# A minibinder against the sulfurtransferase GlpE

The starting design is a 72-residue minibinder that lays its beta strands against a helix of the thiosulfate sulfurtransferase GlpE, from Pseudomonadota, and reaches the neighboring surface with its loops.

Target sequence: MGNYKRISVDEVQGIISDDTTVVDVRDPDSYSAGHLENSVLLSNENIHQFIDNTDKSKPVIVYCYRGNSSQDAATFLCDHGFLNVYSMDGGFEDWIANDYKSVVASS

Starting binder sequence: MAYRWIARTDASPEWEELLASDSRPEIERVLDELKAFAAGRPAVGFRLVDADGRVLRHAFALEGVVTFSQPR

Structure prediction before any mutation:
């Protein structure tokens, strides 16, 4: 079982690709108000499907507000077979502080 | 105490003790206590540790629903 790695917002910006899964573990209102483009909000409703349906060999980047609980989420994913998991240091707070692109939910 | 559940939220990198016991069976029957701490919080990490700080189990909660990660 692999361990997750900690990664900075600048490093995330440099490695995001179509093969990268980005996971948001904040609350739904925060996600709707702004999130990384193409990120998936992880919830109790979709977590089972996420684990079962996601290619565990591809990179997964997990973030929260500040980068503390995303480490615990990353540990959880590693325990469920994900091989290449990163926790984003500084979370969404640092992402927007660096003026990196975020999007809002339209639903 | 020989066993402690500790928790953290995204507000701090520091772990907070929730409860402790000298009884391994008692400390493993704490789902309601973990759920209570997790209620109203988006993501919470939990660890069961022994007196030396060794991690015996992990749990993770989303929106108040707790899932244990360690093999049973």
């Amino acid at each position: 079982m692999g361990n997750y790695k900690r990664i900075s917002v600048d490093e995330v910006q440099g490695i995001i690709s179509d093969d990268t899964t980005v996971v948001d573990v904040r609350d739904p209102d925060s996600y709707s108000a702004g999130h990384l483009e193409n990120s998936v909000l992880l919830s109790n409703e979709n977590i089972h499907q996420f684990i079962d349906n996601t290619d565990k060999s591809k990179p997964v980047i997990v973030y929260c507000y500040r980068g503390n609980s995303s480490q615990d989420a990353a540990t959880f994913l590693c325990d469920h077979g994900f091989l290449n998991v990163y926790s984003m240091d500084g979370g969404f707070e640092d992402w927007i502080a660096n003026d990196y692109k975020s999007v809002v939910a339209s639903s | 105490m020989a066993y402690r559940w500790i928790a953290r939220t995204d507000a701090s990198p520091e772990w907070e003790e929730l409860l402790a016991s000298d009884s391994r069976p008692e400390i493993e029957r704490v789902l309601d206590e973990l759920k209570a701490f997790a209620a109203g919080r988006p993501a919470v990490g939990f660890r069961l540790v022994d007196a030396d700080g060794r991690v015996l189990r992990h749990a993770f909660a989303l929106e108040g629903v707790v899932t244990f990660s360690q093999p049973r």

The binder's Phe60 rests on Asp72, Ala73 and Phe76 of that target helix, and binder Arg8 forms a salt bridge with Asp72. Binder Asp10 nestles into the target's Cys64 to Ser69 segment, hydrogen bonding to its backbone, while binder Leu62 lies against target Leu42 and Ser43. Both chains have a Ser69, so I specify which is meant.

All structures here are models, and the effects on binding are estimates that no experiment has tested. Each mutant carries one edit and is compared with the parent, meaning the best design up to that point.

## The central helix and the Asp10 loop

Changing binder Phe60 to Leu, on strand 4, is predicted to stabilize the complex. Leucine touches the same target residues as the ring did: Asp72, Ala73 and Phe76. With the partners unchanged, my inference is that the smaller, branched side chain fits this patch more comfortably while keeping it covered with hydrocarbon. This mutant becomes the parent.

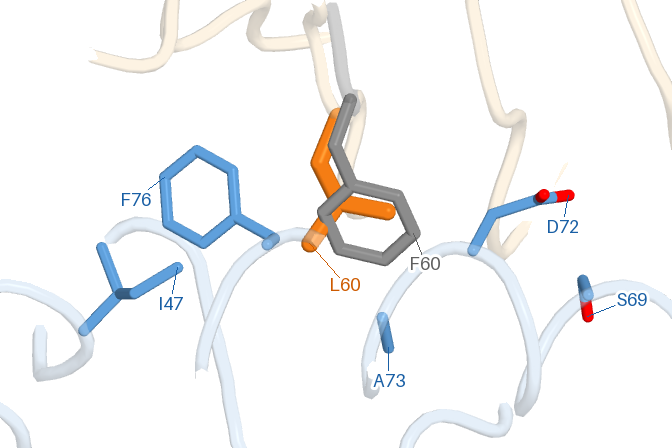
Phe60 to Leu near target Asp72, Ala73 and Phe76, with the old side chain gray, the new one orange and target residues blue. Only one of the repeated predictions is pictured each time, with dashes for its possible hydrogen bonds; the text follows the consensus of the predictions, so the two can differ.

Binder Pro13 to Leu is expected to hurt. Either residue meets target Asn68, but the surrounding loop shifts. Binder Asp10 loses hydrogen bonds to the backbone of target Tyr65 and Gly67, and binder Trp15 leaves target Asp72. Added contacts from binder Arg8 to Asp72 and from the Asp10 backbone to target Ser69 apparently do not compensate. Proline's rigidity may help position this loop, and it stays.

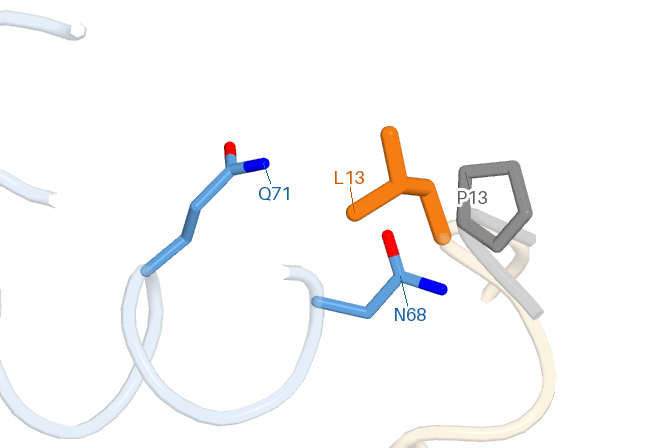
Pro13 to Leu, shown with target Asn68 and Gln71.

In the same binder loop, Thr9 to Gln leaves predicted binding about where it was. Threonine only grazes target Asn68 and Ser69, and glutamine only grazes Asn68. The longer polar side chain finds no real partner, so the parent keeps Thr9.

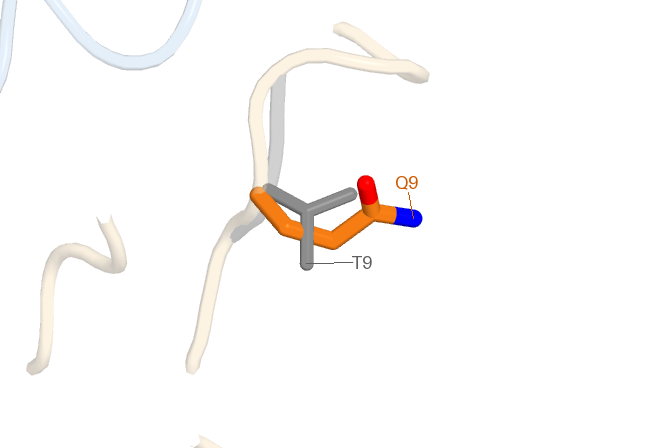
Thr9 to Gln, with no target residue close enough to be drawn.

## Around target Phe76

With binder Leu60 changed to Lys, the mutant is predicted to bind far worse. Leucine covers target Asp72, Ala73 and Phe76, whereas the lysine mutant cannot be placed reliably, leaving no new contacts to read. Asp72 might look like a partner for a positive charge, but burying that charge beside alanine and phenylalanine probably costs too much. Leu60 stays.

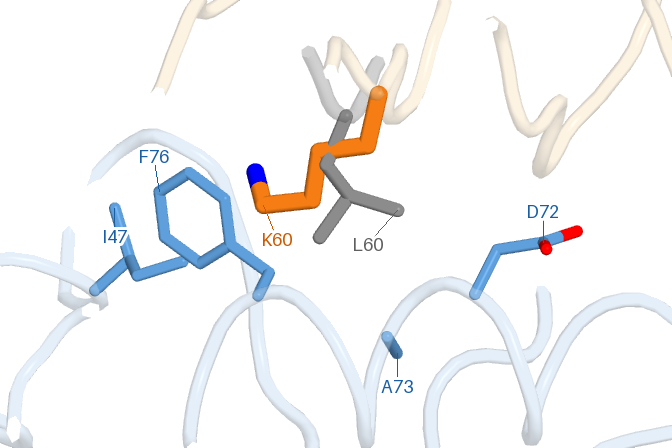
Leu60 to Lys, shown with target Ile47, Asp72, Ala73 and Phe76.

Swapping the binder's Ser69 to Val, in the loop after strand 5, makes little predicted difference. Valine still touches target Phe76 and Asp79 but cannot make serine's hydrogen bond to Asp79. Binder His58 moves from target Thr75 to Asp79, and binder Ala43 and Arg47 pick up target Val25 and Met1, respectively. These changes seem to cancel, and the edit is not kept.

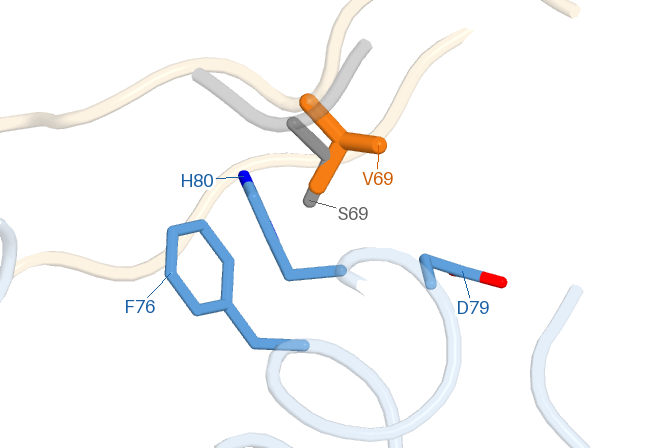
Binder Ser69 to Val, shown with target Phe76, Asp79 and His80.

Binder Leu60 to Thr is predicted to destabilize the complex severely. Threonine hardly reaches target Asp72, Ala73 and Phe76, all of which leucine contacts well, and binder Ser69 loses its hydrogen bond to target Asp79. A short, partly polar side chain probably leaves this patch underfilled. The parent is unchanged.

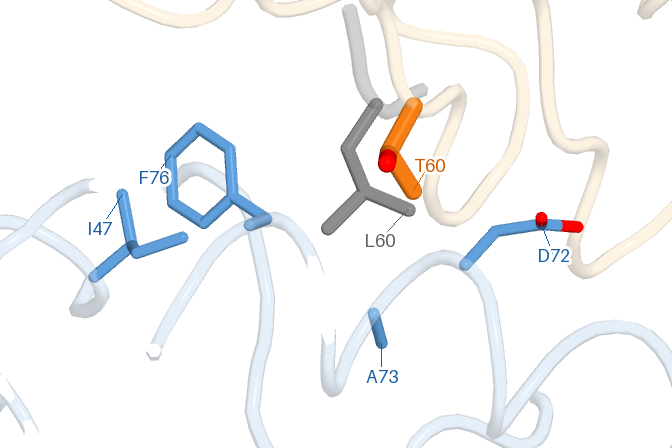
Leu60 to Thr, shown with target Ile47, Asp72, Ala73 and Phe76.

## The Asn44 side and the Asp79 edge

Binder Glu63 to Asn, in the turn between strands 4 and 5, comes out roughly neutral in the prediction. Glutamate rests against target Pro28, while asparagine just brushes Pro28, Ser43 and Asn44. Binder Ala43 gains contact with target Val25, and binder Asp10 loses some with target Asn68. The negative charge at 63 looks dispensable, but removing it offers no advantage, so Glu63 remains.

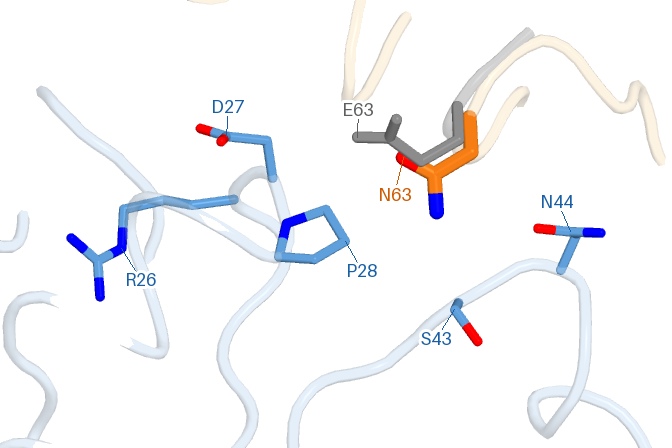
Glu63 to Asn, shown with target Asp27, Pro28, Ser43 and Asn44.

On binder strand 5, Thr67 to His is expected to help. Threonine contacts only target Phe76. Histidine keeps that contact, extends to target Ile47 and hydrogen bonds to target Asn44, while binder Ala43 also settles against target Val25. An imidazole plausibly suits this mixed surface because it offers a flat face to the hydrophobic residues and a nitrogen to the amide. His67 joins Leu60 in the new parent.

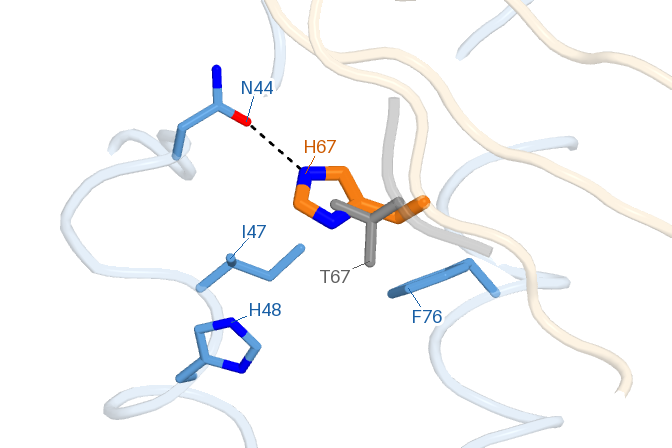
Thr67 to His, shown with target Asn44, Ile47, His48 and Phe76.

The mutant with binder Glu63 changed to Pro is predicted to bind much worse. In this parent, glutamate only skims target Pro28 and Asn44. Proline gains a backbone hydrogen bond to Asn44, binder Leu62 reaches target Ile47, and the binder's Ala43 backbone bonds to target Ser69. Against that, binder Pro42 leaves target Asp27 and binder Ser69 loses its bond to target Asp79. The contacts do not readily explain so large a penalty, though proline may strain the turn. The edit is dropped.

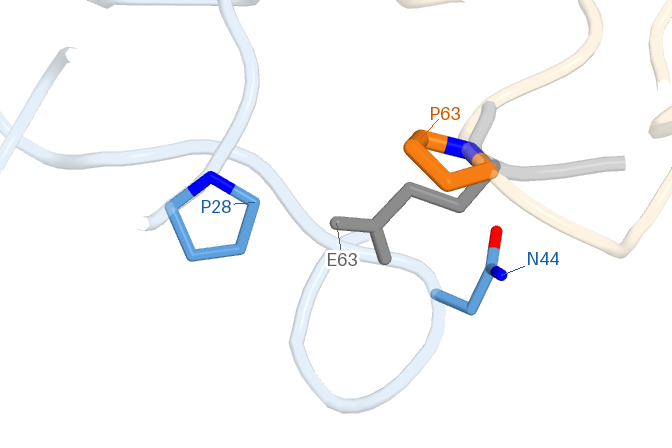
Glu63 to Pro, shown with target Pro28 and Asn44.

Binder Ser69 to Met is expected neither to help nor to hurt appreciably. Methionine spreads across target Thr75, Phe76 and Asp79, but serine's hydrogen bond to Asp79 goes, as does the contact between binder His58 and Thr75. As with valine, a more hydrophobic side chain seems to be an even trade for that bond. Serine is retained.

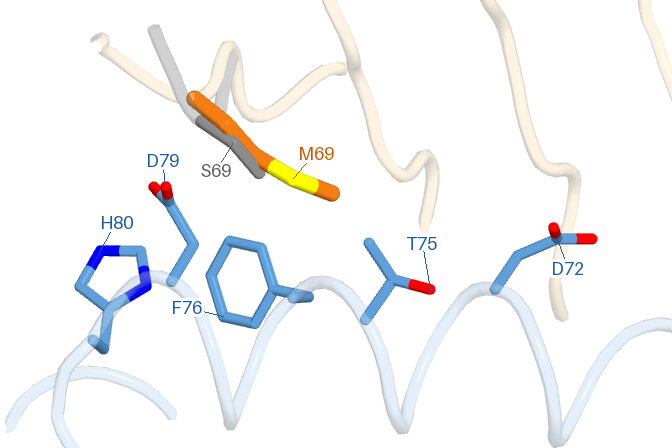
Binder Ser69 to Met, shown with target Thr75, Phe76, Asp79 and His80.

## Strand 3 and the middle of the sheet

Changing binder Ala43 to Ser, on strand 3, has essentially no predicted effect. Alanine's contact with target Val25 gives way to a hydrogen bond with target Ser69, and binder Glu63 picks up target Asp27. A new hydrogen bond need not be a net gain, since both partners must give up water to form it. The parent keeps alanine.

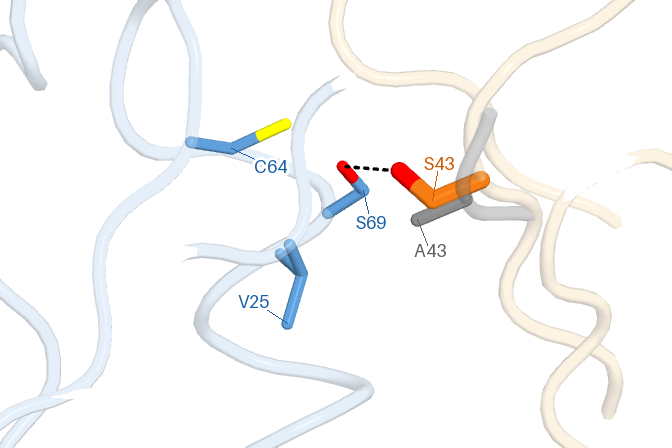
Ala43 to Ser, shown with target Val25, Cys64 and Ser69.

Further along that binder strand, Gly45 to Asn is expected to hurt badly. Glycine makes only slight contact with target Asp72, whereas asparagine presses against it. Binder Arg47 gains a salt bridge to Asp72, and binder Ser69 touches target Phe76. However, binder Asp10 loses its bond to the target Tyr65 backbone, and binder Pro42 and Ala43 lose target Arg26 and Val25, respectively. The added side chain may wedge the surfaces apart, so glycine stays.

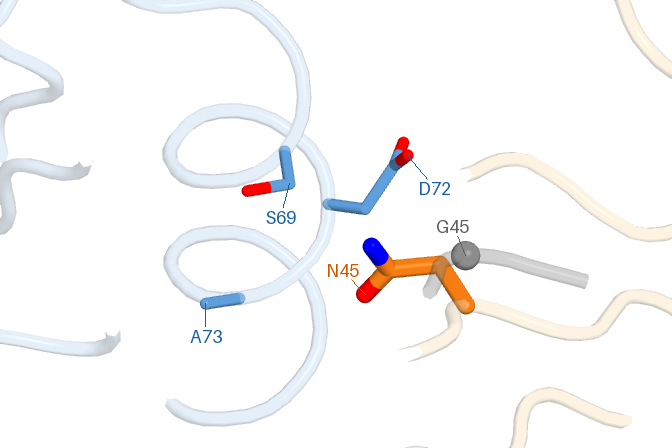
Gly45 to Asn, shown with target Ser69, Asp72 and Ala73.

Binder Leu60 to Gln is predicted to destabilize the complex greatly. Glutamine still touches target Ala73 and Phe76 and even hydrogen bonds to the Ala73 backbone, but it lacks leucine's contact with Asp72. Binder Ser69 gains Phe76, while binder Pro42 and Ala43 again lose target Arg26 and Val25. Since glutamine is near leucine in size, the likely trouble is an amide buried on a largely nonpolar patch. It is not adopted.

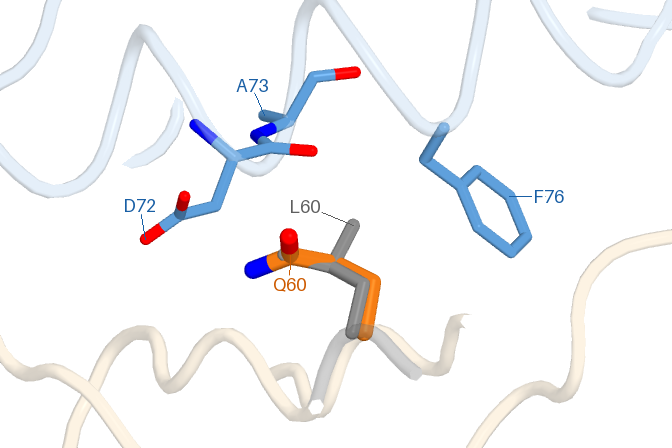
Leu60 to Gln, shown with target Asp72, Ala73 and Phe76.

With binder Ala43 changed to Ile, the design is predicted to bind better. Isoleucine keeps target Val25 and also reaches target Ser69. Binder Asp10 gains a backbone hydrogen bond to that serine while losing another bond to it and one to target Gly67. Binder Ser69 gains target Phe76, and binder Pro42 loses target Arg26. Isoleucine probably fills space that alanine and serine leave open, and its beta branching suits a strand. Ile43 is carried forward with Leu60 and His67.

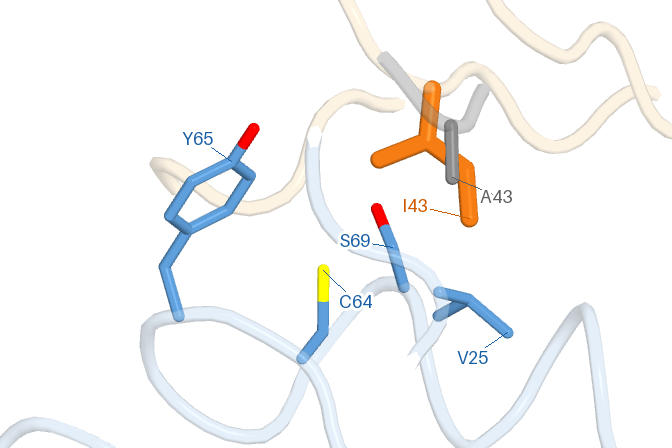
Ala43 to Ile, shown with target Val25, Cys64, Tyr65 and Ser69.

## Strand 4 and the surroundings of Asp72

Trimming binder Leu62 to Ala is expected to hurt a great deal. Leucine lies against target Leu42 and Ser43, with its backbone hydrogen bonded to Asn44. The alanine mutant yields no trustworthy bound arrangement. Alanine has the same backbone groups, so I infer that leucine's hydrophobic bulk is what seats this end of strand 4. Leu62 is kept.

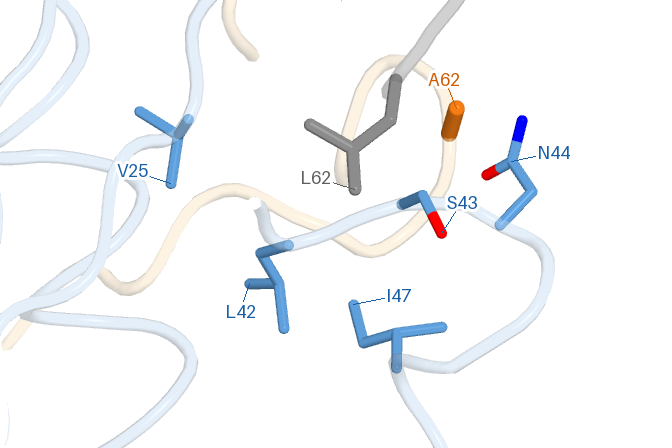
Leu62 to Ala, laid onto the parent's pose, with target Val25, Leu42, Ser43, Asn44 and Ile47.

Reverting binder Leu60 to Phe is predicted to weaken binding. The ring touches target Ala73 and Phe76 as leucine does, but now contacts Ile47 instead of Asp72. Binder Trp15 also loses target Asp72, binder His58 its hydrogen bond to target Asp79, and binder Ser69 its contact with Phe76. Leucine is thus favored in both backgrounds, possibly because the bulkier ring keeps its neighbors from settling in. The parent stands.

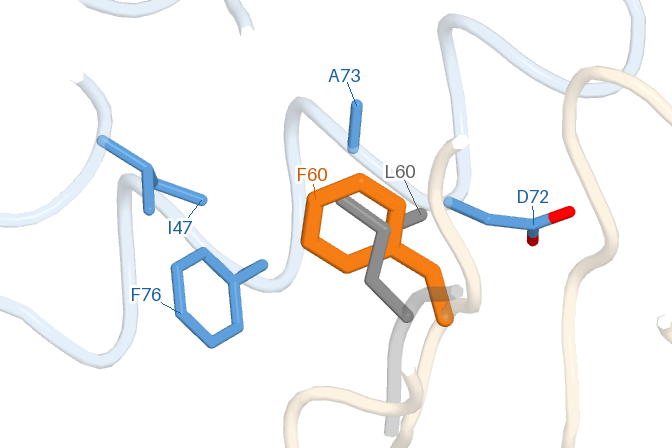
Leu60 to Phe, shown with target Ile47, Asp72, Ala73 and Phe76.

Binder Gly45 to Ile is predicted to bind far worse than the parent. Glycine sits just within reach of target Asp72, and with isoleucine the model finds no dependable placement for the binder. Both a polar and a nonpolar replacement fare badly here, which points to lack of room against the target helix. Gly45 remains.

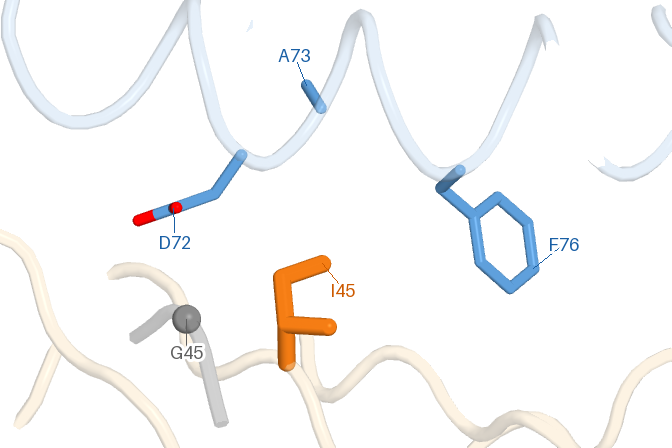
Gly45 to Ile, shown with target Asp72, Ala73 and Phe76.

On binder strand 1, Arg8 to Tyr is predicted to destabilize the complex sharply. Tyrosine touches target Asp72 but cannot replace arginine's salt bridge, and binder Trp15 loses its contact there too. Binder Arg47 forms a salt bridge to Asp72 instead, without rescuing the mutant. This suggests that the position of the positive charge matters, and Arg8 is retained.

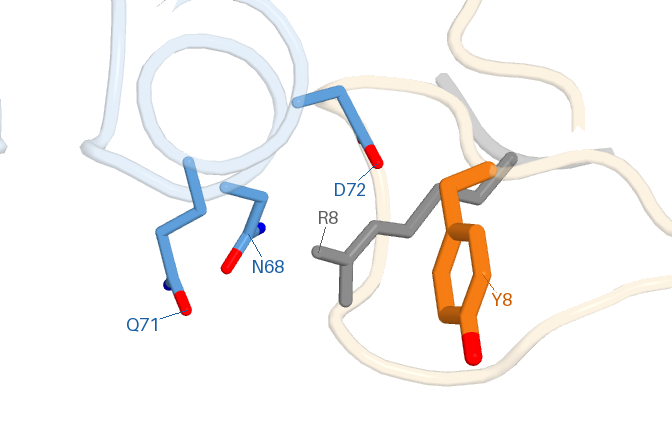
Arg8 to Tyr, shown with target Asn68, Gln71 and Asp72.

## The whole interface

The best design combines Phe60 to Leu, Thr67 to His and Ala43 to Ile. It is predicted to bind far better than the starting design, and its interface is modeled with confidence.

Final binder sequence: MAYRWIARTDASPEWEELLASDSRPEIERVLDELKAFAAGRPIVGFRLVDADGRVLRHALALEGVVHFSQPR

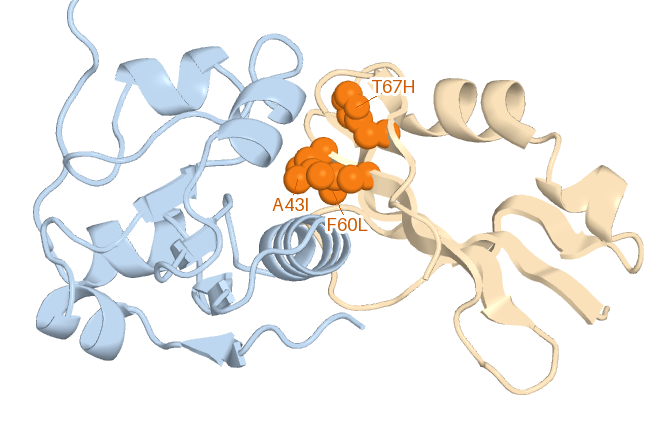
The final complex, with the target pale blue, the binder pale orange and the side chains that differ from the start as orange spheres.

The predictions favor well-fitted hydrophobic side chains at the center: binder Leu60 over target Ala73 and Phe76, Leu62 against target Leu42 and Ser43, and Ile43 against target Val25. Position 60 is particularly selective, with phenylalanine worse and lysine, threonine and glutamine far worse. Glycine at binder position 45 appears to leave the clearance that the target helix needs.

Around that center, the models favor Arg8 paired with target Asp72, and His67 spanning target Asn44, Ile47 and Phe76. Binder Asp10 bonds extensively to the backbone of the target's Tyr65 to Ser69 segment and seems to benefit from nearby Pro13, although Asp10 itself is never edited. Binder positions 9, 63 and 69 are more tolerant, apart from proline at 63.

The predictions argue against burying polar groups at 60, shrinking Leu62, adding bulk at 45 or giving up the charge at 8. They also warn against judging an edit by a new hydrogen bond or salt bridge alone, since several of the poorest mutants gain one.